# A helical minibinder against a GIY-YIG domain protein

The chemical problem at this site was to cover aromatic and aliphatic side chains while also accommodating the charged groups and backbone carbonyls among them. The target was a GIY-YIG domain-containing protein from Paracoccaceae, and the binder was a 70-residue minibinder that met it with two helices.

Target sequence: METYRGVEITDSYFTGHPSMIFSTLVRSISAICRFDRPVYLYYIGVASGYNHYSALARRIDQKKLEYQTTRMNLIYQSSSERNTRKLEADLVDHFQYIKADDRVWNSTGGGGGRRGSGPLFYLYLATSHAF

Starting binder: MTIIEKLKERIALAYVLIGIMYVWMARVKAQGDSGENQRLYRMYEDKRDKLQRNLAAAQKRLAEEEARNA

Folding the sequences together gives this model.
Amino acid sequence: METYRGVEITDSYFTGHPSMIFSTLVRSISAICRFDRPVYLYYIGVASGYNHYSALARRIDQKKLEYQTTRMNLIYQSSSERNTRKLEADLVDHFQYIKADDRVWNSTGGGGGRRGSGPLFYLYLATSHAF
Amino acid sequence: MTIIEKLKERIALAYVLIGIMYVWMARVKAQGDSGENQRLYRMYEDKRDKLQRNLAAAQKRLAEEEARNA
Repeated sequence: METYRGVEITDSYFTGHPSMIFSTLVRSISAICRFDRPVYLYYIGVASGYNHYSALARRIDQKKLEYQTTRMNLIYQSSSERNTRKLEADLVDHFQYIKADDRVWNSTGGGGGRRGSGPLFYLYLATSHAF
Repeated sequence: MTIIEKLKERIALAYVLIGIMYVWMARVKAQGDSGENQRLYRMYEDKRDKLQRNLAAAQKRLAEEEARNA
């Protein structure tokens, strides 16, 4: 597991149109958040940049401060901001309301990140293994 | 997993998460009154309040489910 800016970071991700990839992303997030490595809180977000290091740098610092994030899980990449933001919204809705997972931080005002210019857009899952 | 078991699991998790919020609130209060610390304290307080509401709802639902199965 690579360390970048003081957190564990992954470098593999899914691509594809939201209609084709959504269920795969749900399964990926669910697998990361199961209790075989306790995840106490998580946040689903979007970042943009030239590569995942530049896109996630500020998000890593922010989530370390806000949620004591210990791992930044890269989930999805696209050149389409629209597709990435649609997936973010749909995934947050799924985990907040369908799964009703109390660990989802997005429900308390940690809404979507700043609008980015690209060229690449990344969906990330910030996880906290506090304690 | 039965609905009763799921509710008990959710209740146990809610207690853990509420505890974490109190710890984080105490930490940022100890760091001082900067605007950023005040923002973080409010964030954790809001999450704690939501978790307390969800906990109460889950406890009520568990009591109802246990009464149904009695």

On the target, the site combined a helical stretch (L65, E66, Y67), strand residues (Y40, L41) and loop residues (including F35, Q68, D102 to W105, and F131). All structures and effects here were model predictions, untested by experiment. Each mutant was built from, and compared with, the best design so far, called the reference.

## L13G/E36F

After L13G/E36F, predicted affinity was about the same. Glycine on helix 1 gave up the leucine's contact with target R103, while phenylalanine on helix 2 lay against target L65, as the glutamate had. Either both edits mattered little or their effects cancelled. The starting design remained the reference.

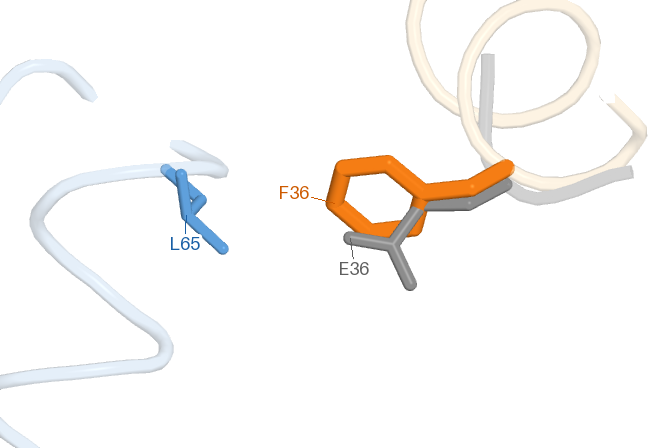
E36F beside target L65, with the old side chain in gray, the new one in orange and target residues in blue. In every panel, a dashed line is a polar contact in that particular model; the description keeps to bonds found in a majority of the models.

## A14L

The predicted affinity class for A14L was improved. On helix 1, alanine had made no lasting contact, whereas leucine reached target D102. Its extra bulk probably filled space beside that loop, outweighing the lost contacts of binder L17 with target L41 and binder L51 with D102. A14L was carried forward.

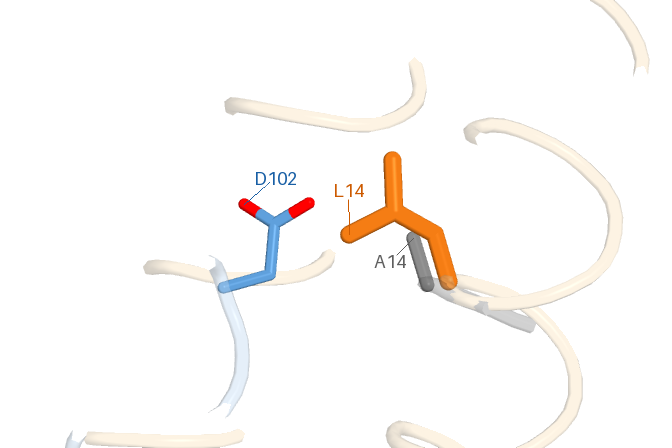
A14L beside target D102.

## V16L/K47R

For V16L/K47R, the predicted outcome was a gain of affinity. Leucine on helix 1 kept valine's contact with target Y40. Arginine on helix 2, like lysine, hydrogen-bonded to the backbone of target D102 and V104 and rested on W105. The partners were unchanged, so a closer fit of either larger side chain was only a possible explanation. Both edits entered the reference.

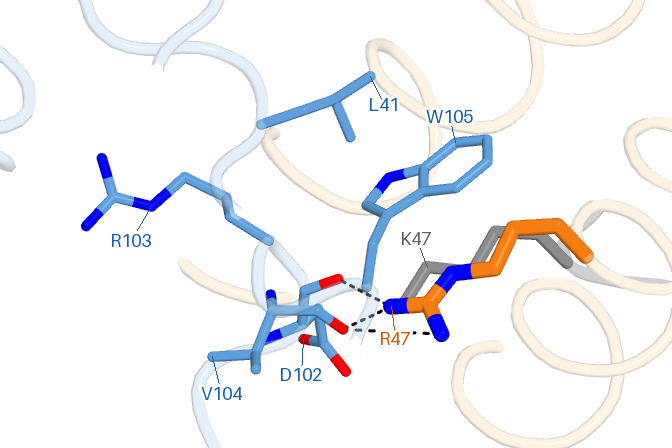
K47R with target L41, D102, R103, V104 and W105.

## R27D/R47Q

In the modelled complex, R27D/R47Q bound less favorably than the reference. Aspartate on helix 1 lost the arginine's contact with target Q68. Glutamine stayed against target W105 but dropped the backbone hydrogen bonds to D102 and V104, and binder I20 lost touch with target Y40. Removing positive charge near an acidic site may have contributed. Neither edit was kept.

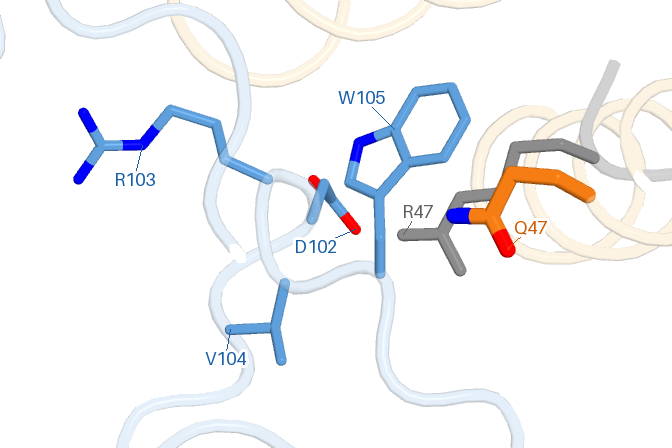
R47Q with target D102, R103, V104 and W105.

## R10T/L13Q/N54R

The predicted binding outlook for R10T/L13Q/N54R was negative. On helix 1, threonine only grazed target D102, where arginine had formed a salt bridge. Glutamine retained target R103 but lost F35, which L13 also touched in this reference. On helix 2, R54 turned a hydrogen bond with D102 into a salt bridge, apparently without making up for the losses. The reference stood.

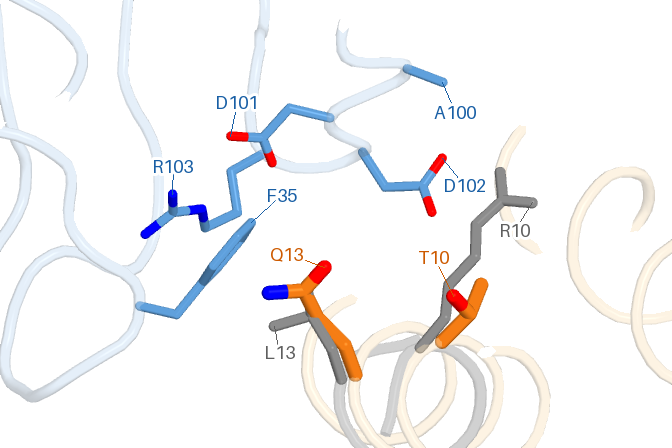
L13Q and R10T with target F35, D102 and R103.

## R47Q/N54R/A57S

After R47Q/N54R/A57S, computed affinity was essentially unchanged. Q47 again kept target W105 while losing the backbone hydrogen bonds, R54 again paired with target D102, and position 57 on helix 2 stayed off the interface. The new salt bridge may have offset the loss at 47, so those backbone bonds seemed dispensable in this combination. The mutant was not adopted.

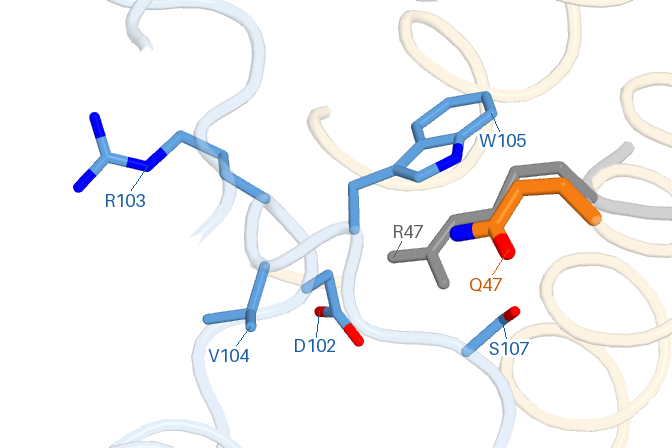
R47Q with target D102, V104, W105 and S107.

## R27I/R47E

The predicted affinity class for R27I/R47E was severely compromised. The mutant could not be placed reliably on the target, leaving its contacts unknown. Glutamate cannot donate the hydrogen bonds R47 had made to the target backbone, and repulsion from D102 was plausible. Isoleucine also replaced the arginine beside target Q68, so the blame could not be assigned. Both were discarded.

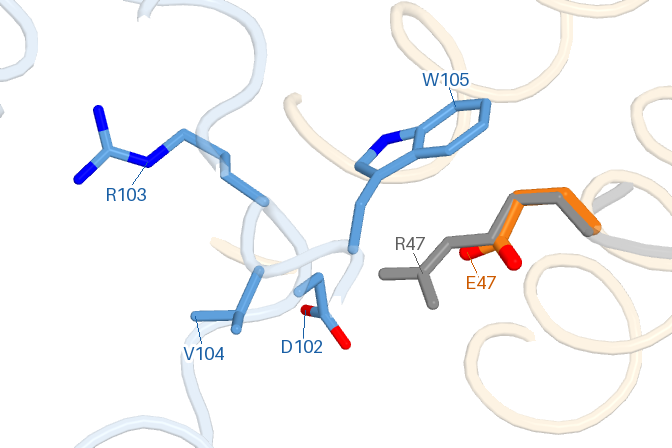
R47E laid onto the earlier design's pose, near target D102, V104 and W105.

## R10I/R39Q

For R10I/R39Q, the prediction was a loss of affinity. Isoleucine only brushed target D102, and glutamine on helix 2 no longer held target E66. Each replaced an arginine that had formed a salt bridge, the likeliest source of the loss. Binder L51 regained contact with D102, but the reference stayed ahead.

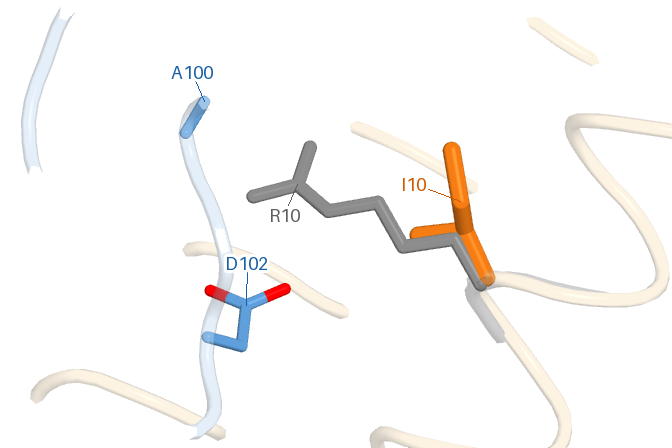
R10I near target A100 and D102.

## L14G/R39K/L40V

In the model, L14G/R39K/L40V bound less favorably than the reference. Glycine removed the contact with target D102 that A14L had introduced. Lysine, despite its charge, did not sustain the salt bridge to target E66, suggesting that arginine's reach or geometry mattered. Valine on helix 2 preserved the contacts with target L65 and E66. None was retained.

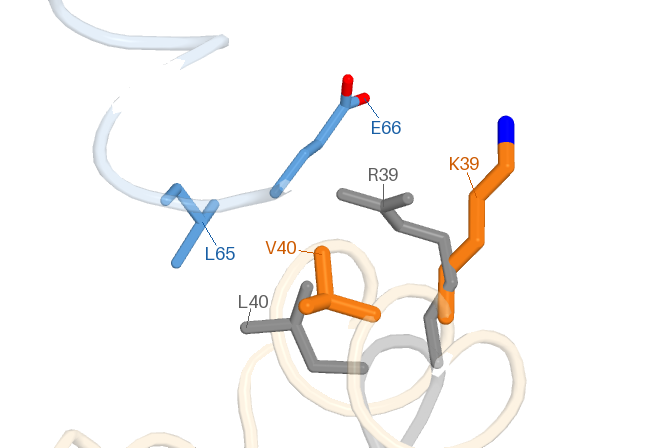
L40V and R39K with target L65 and E66.

## Y44W

The predicted binding outlook for Y44W was neutral. On helix 2, tyrosine had hydrogen-bonded to the backbone of target L65 and E66 and lain against E66 and W105. Tryptophan kept all of this except the bond to L65, while binder R27 moved from target Q68 to the backbone of F131. Either aromatic hydrogen-bond donor seemed to serve. The reference kept tyrosine.

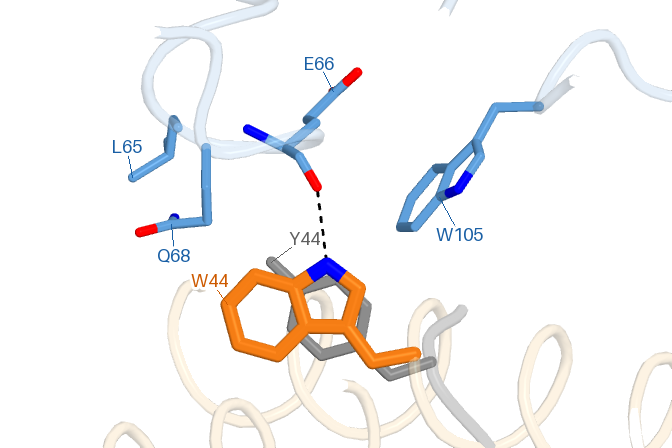
Y44W with target L65, E66, Q68 and W105.

## Y44M

After Y44M, predicted affinity was lower. Methionine touched only target Q68, abandoning the backbone hydrogen bonds and the packing with E66 and W105. Other contacts also went, including binder W24 with target Y67. Alongside Y44W, this suggested that hydrophobicity was insufficient here without a ring, a donor or both. The edit was dropped.

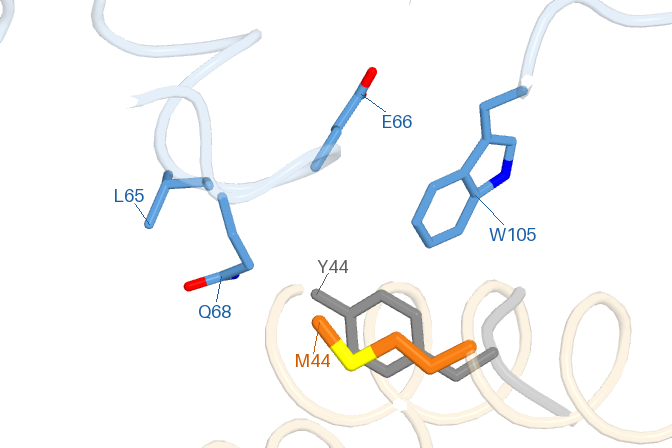
Y44M with target L65, E66, Q68 and W105.

## L13Y/I20L/R47K

The computed affinity class for L13Y/I20L/R47K was heavily compromised. Tyrosine left target F35 for Y40 and a hydrogen bond to the backbone of target V39, while keeping R103. On helix 1, I20 had lain against target Y40 and F131, but leucine merely skimmed L41. Lysine preserved arginine's contacts, so disturbed helix 1 packing seemed the likelier cause. The reference was unchanged.

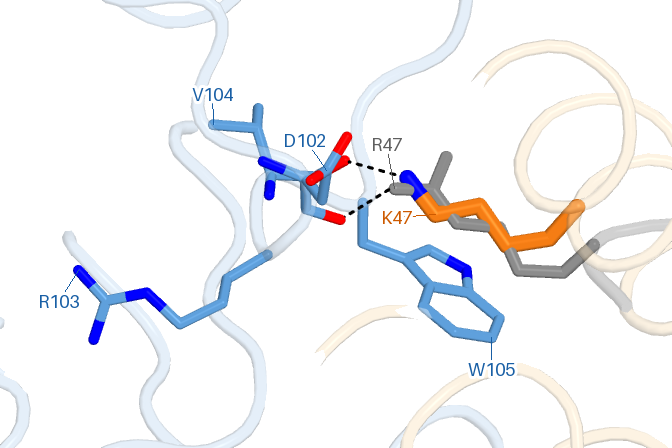
R47K with target D102, R103, V104 and W105.

## L13D/R27Y/L51E

For L13D/R27Y/L51E, the predicted outcome was a large loss of affinity. No dependable binding arrangement emerged, so contacts could not explain it. Aspartate replaced a leucine beside target F35 and R103, tyrosine replaced the arginine at target Q68, and glutamate on helix 2 replaced a leucine at the fringe of D102. Added negative charge near that aspartate may have been unfavorable. All were set aside.

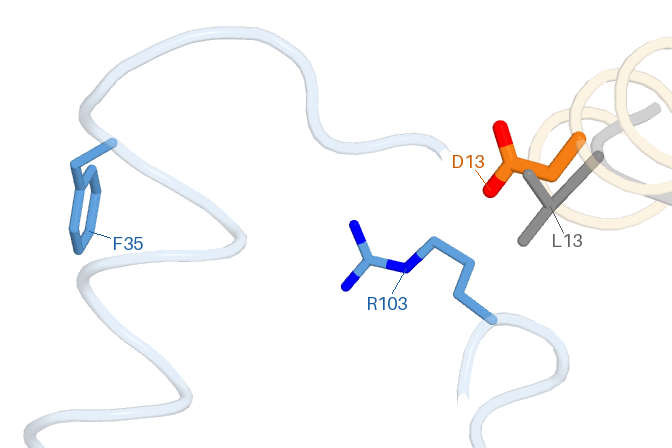
L13D with target F35 and R103.

## L13I/R39G/L40K

In the modelled complex, L13I/R39G/L40K bound less favorably than the reference. Isoleucine kept target F35 but lost R103. Glycine removed the salt bridge to target E66, and lysine at 40 touched L65 but no longer E66. Since even L13G had been tolerated in an earlier combination, the weakened hold on E66 seemed the better explanation. Nothing was carried forward.

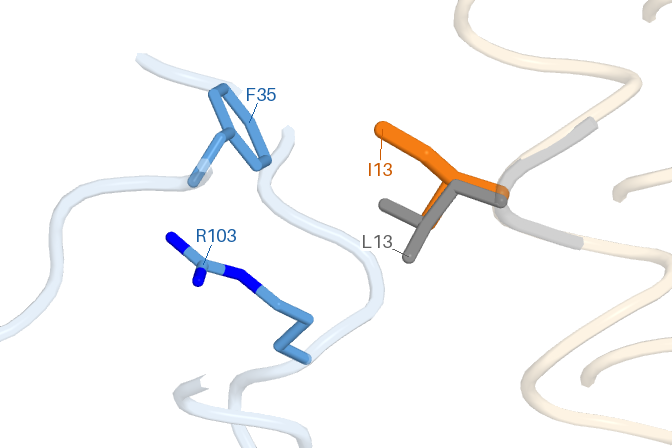
L13I with target F35 and R103.

## G19H/Y44W/N54R

The predicted binding outlook for G19H/Y44W/N54R was positive. Histidine on helix 1 reached target F131, which glycine had not. W44 held target E66 and W105 as before, and R54 replaced a hydrogen bond to D102 with a salt bridge. Y44W alone had been neutral, pointing to the other edits or the combination, but neither G19H nor N54R was isolated. This mutant became the reference.

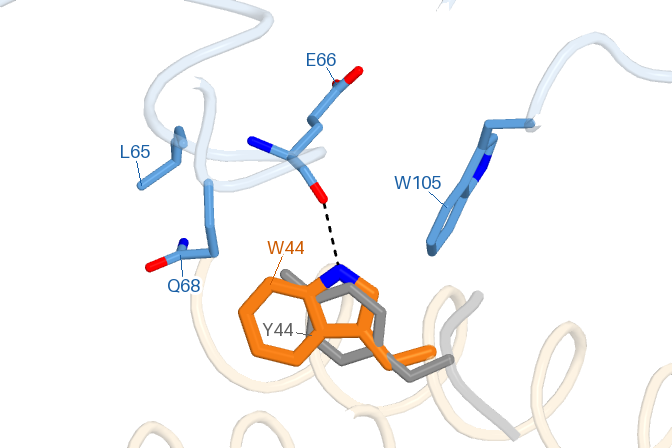
Y44W with target L65, E66, Q68 and W105.

## L16I/R39Y/R54N

After L16I/R39Y/R54N, predicted affinity was lower. Leucine had by now spanned target Y40 and F131, whereas isoleucine reached only Y40. Y39 hydrogen-bonded to and lay against target E66, and N54 hydrogen-bonded to D102, each in place of a salt bridge. Binder R47 also switched a backbone bond from target D102 to W105. Reduced packing and lost charge pairing could both have contributed. The reference was retained.

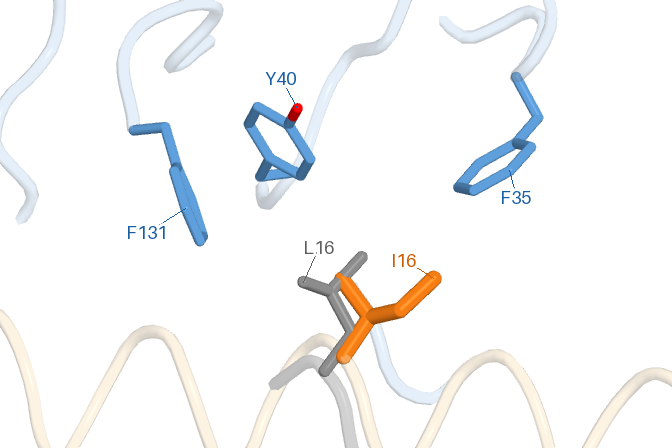
L16I with target F35, Y40 and F131.

## The final design

The best design carried A14L/V16L/G19H/Y44W/K47R/N54R. It was predicted to bind far better than the start, with a confidently modelled interface.

Final binder: MTIIEKLKERIALLYLLIHIMYVWMARVKAQGDSGENQRLYRMWEDRRDKLQRRLAAAQKRLAEEEARNA

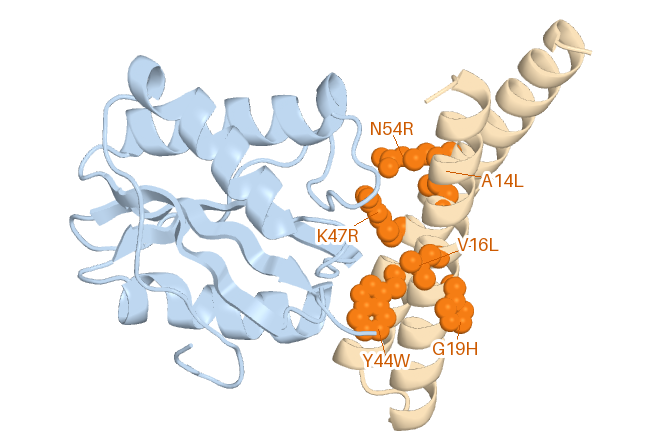
The whole final complex, with the target pale blue, the binder pale orange and side chains that differ from the start as orange spheres.

## What the target wanted from a binder

The predictions favored arginines facing the target's acids: binder R10 and R54 at D102, and R39 at E66. Every mutant that replaced R10 or R39 fared worse, though always with other edits present. Position 47 suited a long, positively charged donor that could reach the backbone of target D102 and V104 while lying on W105, although glutamine was tolerated in one combination.

They also favored close packing along helix 1. Leucine at 14 beside target D102 was the only improvement isolated to one edit. Binder L16, H19 and I20 together covered target Y40 and F131, and L13 met F35 and R103. Binder L17, M21, W24 and M43 extended the interface but were never varied. On helix 2, L40 covered target L65 and E66, and position 44 preferred an aromatic donor, tyrosine or tryptophan, against E66 and W105.

The predictions argued against methionine at 44 and, less directly, against acidic side chains near target D102, giving up the salt bridges, or reshaping positions 13 and 20 together.